User: An aspartate sits on a helix of my target, a DUF503 domain-containing protein from Calditrichota, and a nanobody design faces that helix.

The target sequence is: MIVGILELELYLSGSDSLKYKRMILRSLRDRLRKKLNVSVAETALQEKWQRARLGIAVVSNRRAHADEVLQKAFALVDSVNEAEIIDHGFEYK

The starting nanobody is: DVQLQASGGGSVQAGGSLRLSCVASQNIYGPFNVGWYRQVPGSQRERVALIYEDTIIYAGSVEGRFTISRDNAKNSIYLQMNNLKPEDSAVYYCRAFYGKIYWGQGTQVTVSS

Structure prediction before any mutation:
Amino acid sequence: MIVGILELELYLSGSDSLKYKRMILRSLRDRLRKKLNVSVAETALQEKWQRARLGIAVVSNRRAHADEVLQKAFALVDSVNEAEIIDHGFEYK
Amino acid sequence: DVQLQASGGGSVQAGGSLRLSCVASQNIYGPFNVGWYRQVPGSQRERVALIYEDTIIYAGSVEGRFTISRDNAKNSIYLQMNNLKPEDSAVYYCRAFYGKIYWGQGTQVTVSS
Repeated sequence: MIVGILELELYLSGSDSLKYKRMILRSLRDRLRKKLNVSVAETALQEKWQRARLGIAVVSNRRAHADEVLQKAFALVDSVNEAEIIDHGFEYK
Repeated sequence: DVQLQASGGGSVQAGGSLRLSCVASQNIYGPFNVGWYRQVPGSQRERVALIYEDTIIYAGSVEGRFTISRDNAKNSIYLQMNNLKPEDSAVYYCRAFYGKIYWGQGTQVTVSS
């Protein structure tokens, strides 16, 4: 069993409140879950208006499949105008 | 690793056009995010245009004036820039993502009034 983990740190330059940030993050989580069927959670920086740390996870029998799913997750988040990826990491367990 | 070579920058008068090209050292179709970014000295790079799957995304400031495209047979990405404005002056970079982020060298675009 392989667990693939993608951690992202996001900068939300247009965010002026926690409410606005949460709206953007909810939209991202919904898109990620629907399109890729991954687990998504905000893992740190919950109190920051313009920063967020997201954890994205997938379970697979194959490292290559987990990697493909996480690369697609990165590409999806990278396509969003409201947030910029400023750090990321891939990990497999 | 992917190597990217950007070209096509230059000087033009406001209202003019330029076409930027970026050639990749290997196949760039598939799950790549490919796009163009620009940077004015002292500022962070900003996304100008991005191809994500079958979707194209533009910065609001360039929408309707710029067109990104790609030619998979030539491993190339293009940016057609029309109706150029002085605020479009910047160093333009192509970028690709596949497992990691790859940047091309910059090409200078200068638009005079």

Where do they meet?

Advisor: Around that aspartate, D78, from target Q71 to N81, and at target K35. All structures and binding effects here are model predictions, not experimental findings. Numbering is sequential along each chain, with no antibody scheme. Each variant is compared with its parent, the best design so far.

User: In the binder's CDR2, Y52 hydrogen-bonds to target K35 and rests against A75, L76 and S79, while I57 touches S79. How would binding shift with Y52H and I57S?

Advisor: It would probably weaken sharply, and no reliable pose emerges. Both swaps shrink side chains that cover the helix, though their effects can't be separated.

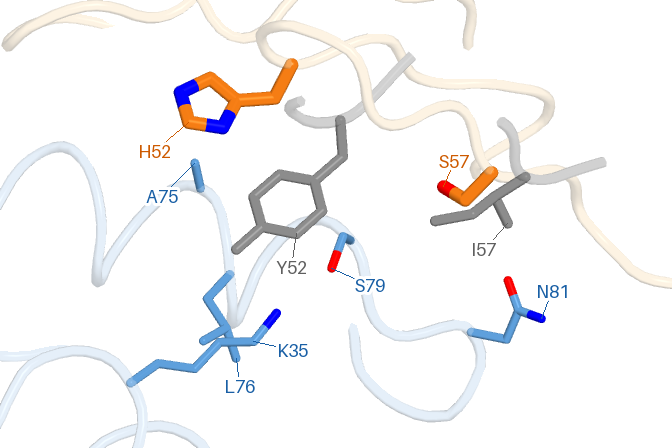
Y52H and I57S near target K35, A75, L76, S79 and N81, with old side chains gray, new ones orange and target residues blue. In every panel, a dashed line is a polar contact in that particular model; the text counts only contacts that most of the models share.

User: Binder F32, in CDR1, has no steady contact, and G99, in CDR3, grazes target Q71 and F90. Do F32Y and G99W raise affinity?

Advisor: Yes, predicted affinity improves, and this becomes the parent. W99 lies against target D67, Q71 and F90, and its backbone hydrogen-bonds to Q71 and H88. Y32 still has no steady partner. The large indole plausibly covers surface that glycine leaves bare, but neither swap is tested alone.

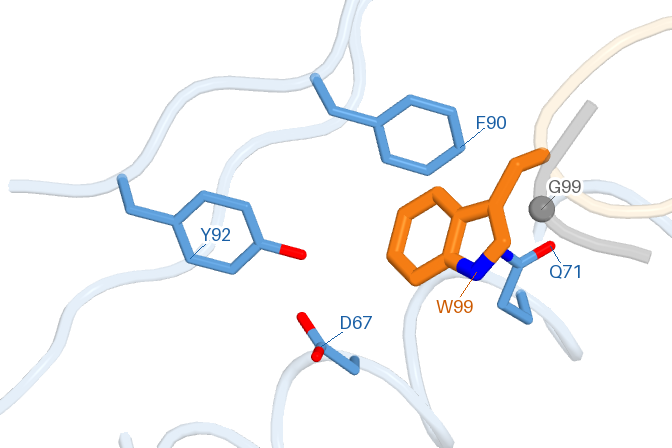
G99W beside target D67, Q71, F90 and Y92.

User: Binder E53 forms a salt bridge with target K35, next to Y52 on the helix. Gain, loss or no change from Y52D and E53D?

Advisor: A large predicted loss, with no dependable placement. Aspartate could suit a lysine, but these short side chains probably sacrifice both ring contact and reach.

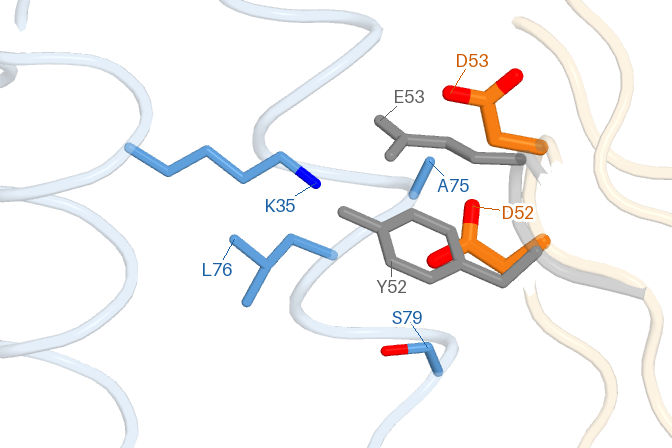
Y52D and E53D laid onto the parent's pose, near target K35, A75, L76 and S79.

User: R95, in the binder's CDR3, makes a salt bridge with target D78. Is a variant with R95P and Y52K, replacing that same ring, worse than the parent?

Advisor: Yes, far worse in the prediction, with no trustworthy pose. Lysine may repel target K35, while proline cannot pair with D78 and may distort the backbone.

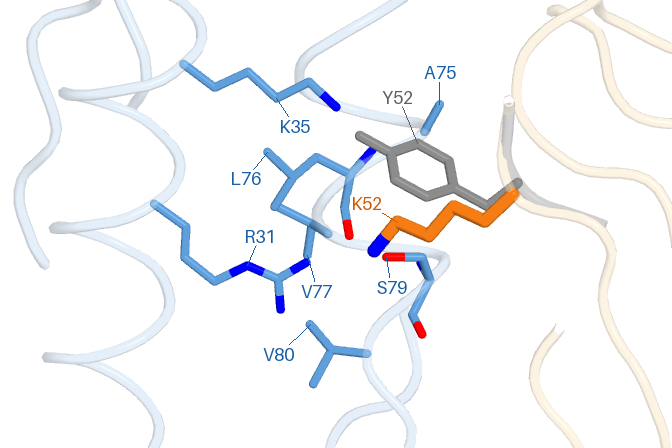
Y52K laid onto the parent's pose, among target R31, K35, A75, L76, V77, S79 and V80.

User: Binder N33, in CDR1, touches target A75 and hydrogen-bonds to its backbone and to D78. Is N33L bad news for binding?

Advisor: Yes, predicted binding suffers. L33 meets target F74, A75 and D78, but its side chain cannot hydrogen-bond. Binder Y52 slips from L76 and S79 toward K72, and L50 moves from S79 to D78. The added nonpolar contact apparently cannot replace the amide's bonds.

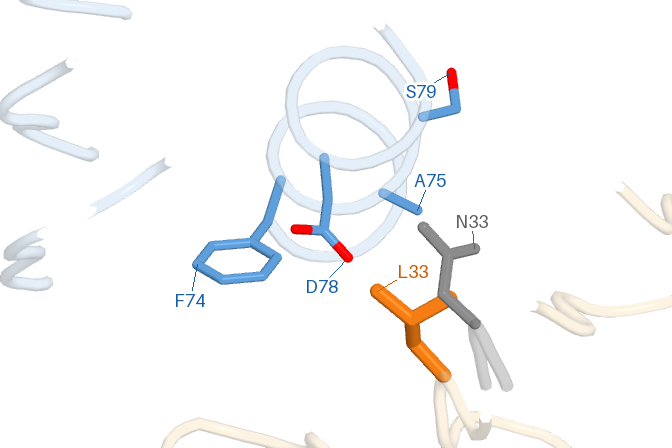
N33L with target F74, A75, D78 and S79.

User: What's the effect of R95S alone, at the binder's salt bridge to D78?

Advisor: Negative, and strongly so in the prediction, which finds no convincing pose. Serine lacks arginine's length and charge, so it probably leaves D78 without a key partner.

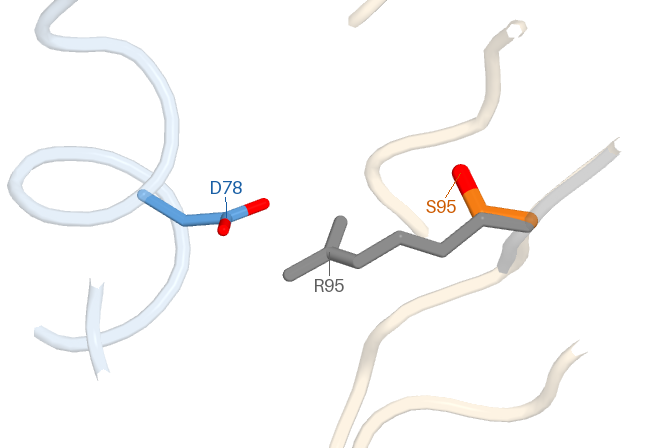
R95S laid onto the parent's pose, opposite target D78.

User: Binder N33 bonds to A75 and D78, and I57 touches S79. What happens with N33T and I57V?

Advisor: Binding would likely weaken. V57 still meets target S79, but T33 only brushes A75 and D78. Binder Y37 gains a hydrogen bond to D78, while Y52 leaves L76 and S79, and E53 loses K35. Threonine may be too short, though the pair leaves the cause open.

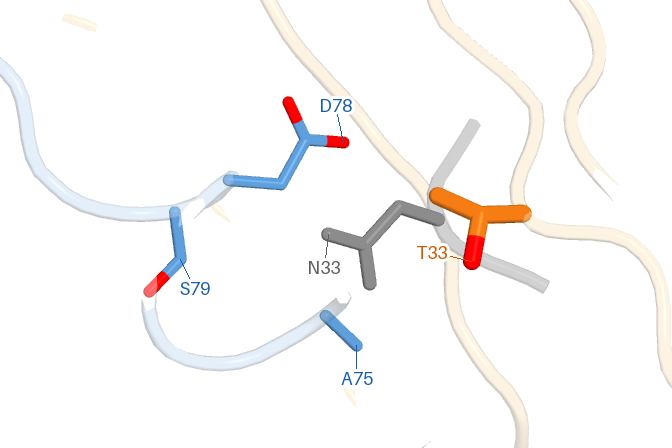
N33T near target A75, D78 and S79.

User: Binder R95 pairs with D78, and Y98, in CDR3, skims Q71. Are R95Y and Y98V a gain in affinity?

Advisor: No, they reduce predicted affinity. Y95 touches and hydrogen-bonds to target D78, and V98 still skims Q71. Binder W99 loses its F90 contact and its bond to H88. A neutral hydroxyl may only partly replace arginine's charge, although Y98V could contribute too.

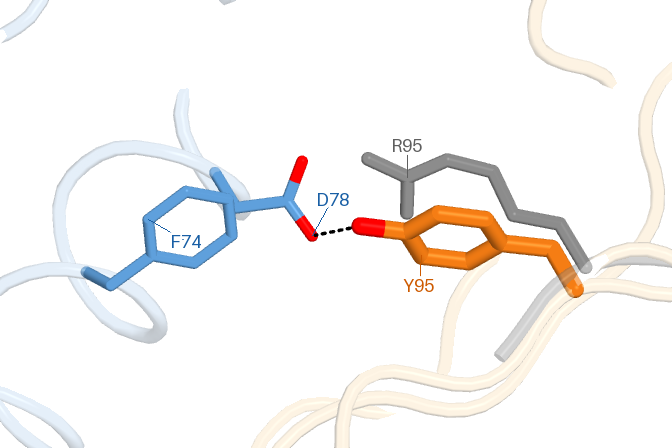
R95Y beside target F74 and D78.

User: Take Y52S, where the binder's ring spans K35 and the helix, with Y98H, at that light Q71 contact. Gain, loss or no change?

Advisor: A predicted loss. S52 just reaches target S79, H98 remains marginal at Q71, and binder D54 takes over the K35 salt bridge from E53. Uncovering A75 and L76 is a likely cost, though it isn't isolated.

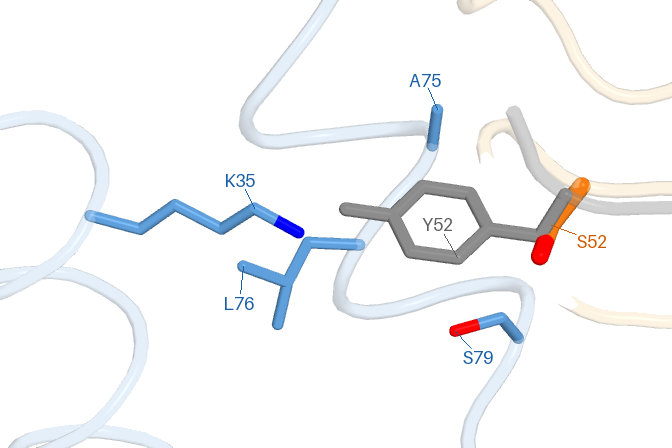
Y52S facing target K35, A75, L76 and S79.

User: Is Y52D alone, at the binder's contact with K35, A75, L76 and S79, worse than the parent?

Advisor: Yes, it is predicted to be much worse, with no credible placement. So this swap is damaging even without E53D. A carboxylate is probably a poor cover for nonpolar A75 and L76.

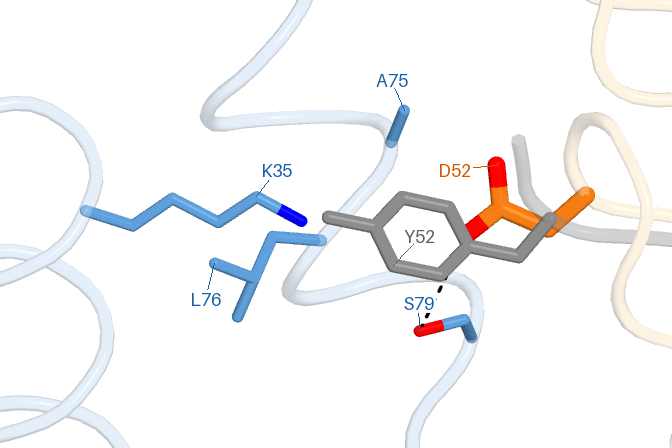
Y52D near target K35, A75, L76 and S79.

User: And is Y52I, at the same ring, bad news for binding?

Advisor: Yes, modelled binding drops. I52 retains only target A75, and binder N33 loses its hold on A75 and D78, despite added CDR3 contacts with Q71 and H88. Being hydrophobic seems insufficient: tyrosine's breadth may also help seat N33.

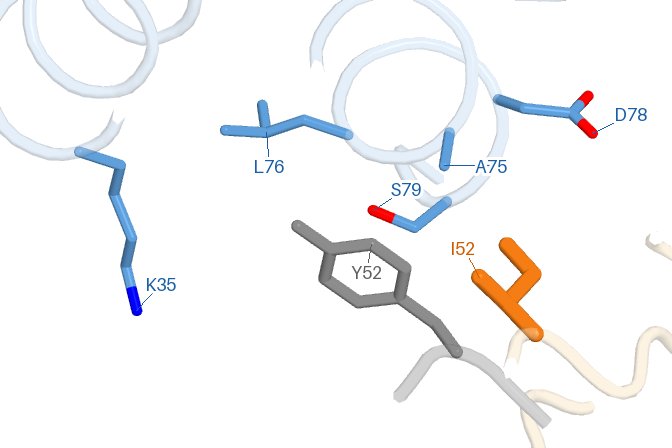
Y52I with target K35, A75, L76, D78 and S79.

User: Binder F97, in CDR3, lies against target Q71, F74 and F90, and N33 bonds to A75 and D78. What do N33R and F97V do?

Advisor: Negative: the predicted drop is steep and the pose unresolved. Arginine may be too long for asparagine's space and valine too short to reach F74, but either could be responsible.

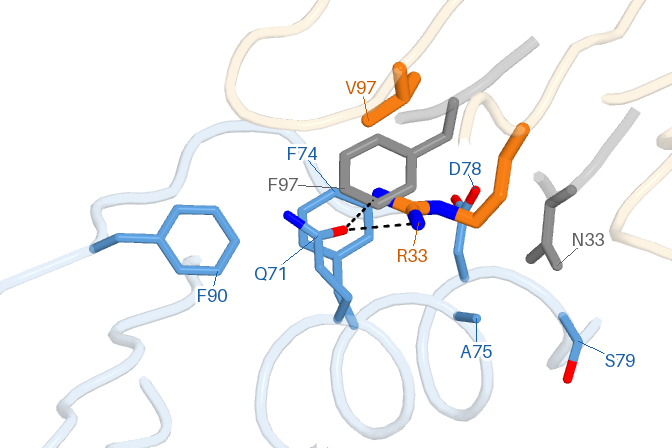
N33R and F97V among target Q71, F74, A75, D78, S79 and F90.

User: How would binding shift with F97L, changing only that binder ring against Q71, F74 and F90?

Advisor: It would probably strengthen greatly, and this variant becomes the parent. L97 keeps target F74 and trades Q71 and F90 for A75 and D78. Leucine's flexible, branched shape seems to fit the helix better than a flat ring.

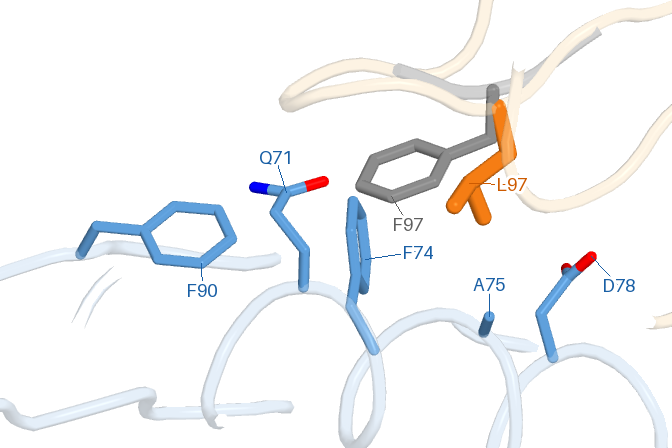
F97L beside target Q71, F74, A75, D78 and F90.

User: Binder N33 still bonds to D78 and the A75 backbone. Is N33S a gain-of-affinity swap?

Advisor: No, predicted affinity falls sharply. S33 still touches target A75 and hydrogen-bonds to D78, but the backbone bond is gone. That suggests asparagine matters because it bridges both partners, which neither leucine nor threonine does either.

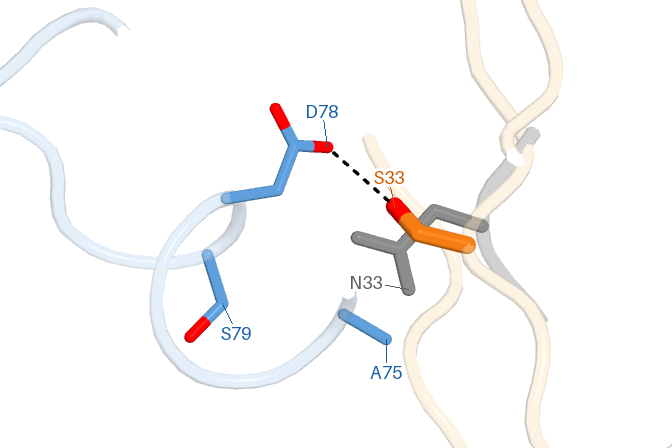
N33S near target A75, D78 and S79.

User: In this parent, binder Y52 covers A75, L76 and S79, while W99 meets D67, Q71, H88 and F90. Gain, loss or no change from Y52L and W99M?

Advisor: A heavy predicted loss, without a reliable pose. Both replacements are hydrophobic, but each gives up a broad aromatic face, which may be what these patches need.

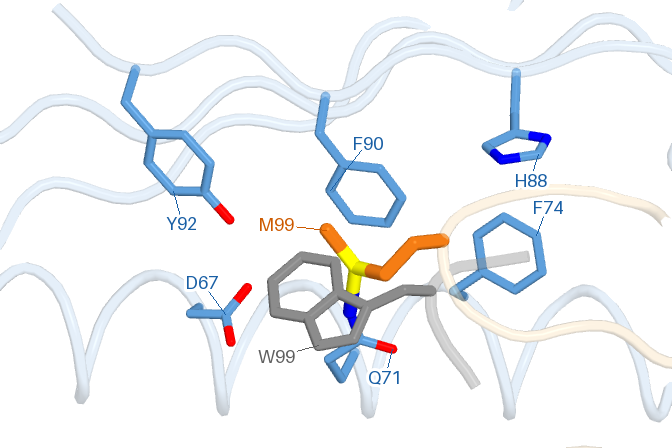
W99M among target D67, Q71, F74, H88, F90 and Y92.

User: In the binder's CDR3, K100 grazes target F74 and H88, and I101 grazes F74 and I85. Is a variant with K100R and I101Y worse than the parent?

Advisor: No, it is predicted to be better, and both swaps carry forward. R100 stays peripheral, while Y101 rests on target D78 and hydrogen-bonds to it. Another donor for that carboxylate is a plausible reason, though K100R may contribute.

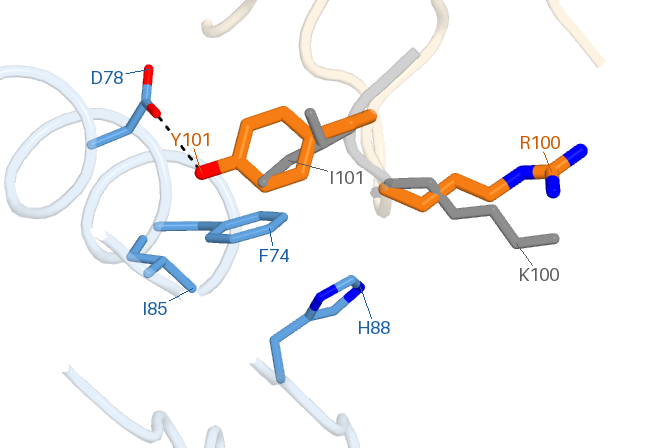
I101Y and K100R near target F74, D78, I85 and H88.

User: Are N33T and Y98L bad news, at the binder's bridge from A75 to D78 and its light touch on Q71?

Advisor: Yes, predicted binding suffers badly, and the placement is uncertain. This fits the apparent need for asparagine's amide, without ruling out a cost from Y98L.

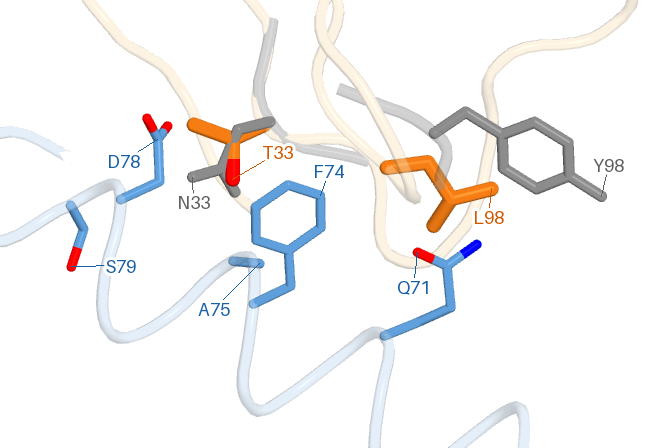
N33T and Y98L laid onto the parent's pose, near target Q71, F74, A75, D78 and S79.

User: Binder V34, in CDR1, and D54, in CDR2, have no steady target contacts. What's the effect of V34L and D54E?

Advisor: Negative, by a wide predicted margin. Neither new residue gains a steady contact, yet the pose shifts and binder Y101 no longer rests on target D78. Direct contacts don't explain it, so the larger side chains may be repositioning the loops.

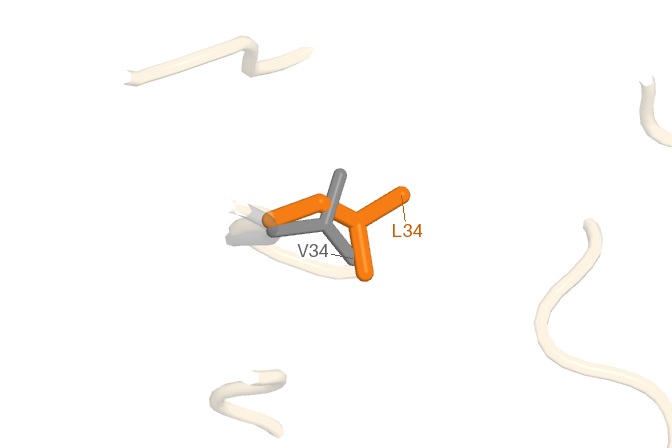
V34L with the parent laid onto the new pose, and no target residue close enough to draw.

User: Which design comes out best overall?

Advisor: The one carrying F32Y, F97L, G99W, K100R and I101Y. It is predicted to bind far better than the start, with a confidently modelled interface.

Its sequence is: DVQLQASGGGSVQAGGSLRLSCVASQNIYGPYNVGWYRQVPGSQRERVALIYEDTIIYAGSVEGRFTISRDNAKNSIYLQMNNLKPEDSAVYYCRALYWRYYWGQGTQVTVSS

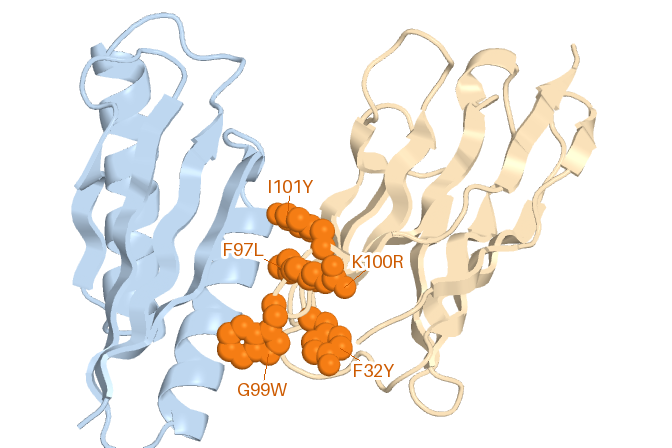
The whole final complex, with the target pale blue, the binder pale orange and side chains that differ from the start as orange spheres.

User: So what does this target want from a binder?

Advisor: The predictions favor surrounding target D78 with complementary partners: the charge of binder R95, the hydroxyl of Y101, and the amide of N33, which also reaches the A75 backbone. Framework R47 bonds to the D78 backbone.

Along the helix, they favor leucine at binder position 97 against target F74 and A75, and tyrosine at 52 across A75, L76 and S79. At the edges, binder W99 supplies a broad ring over target D67, Q71 and F90, L50 touches S79, and E53 pairs with K35. The evidence for W99 and Y101 comes only from paired swaps.

They disfavor replacing binder N33, removing the charge at 95, or putting small, charged or aliphatic residues at 52. Enlarging V34 and D54 together also looks costly, even though neither steadily touches the target.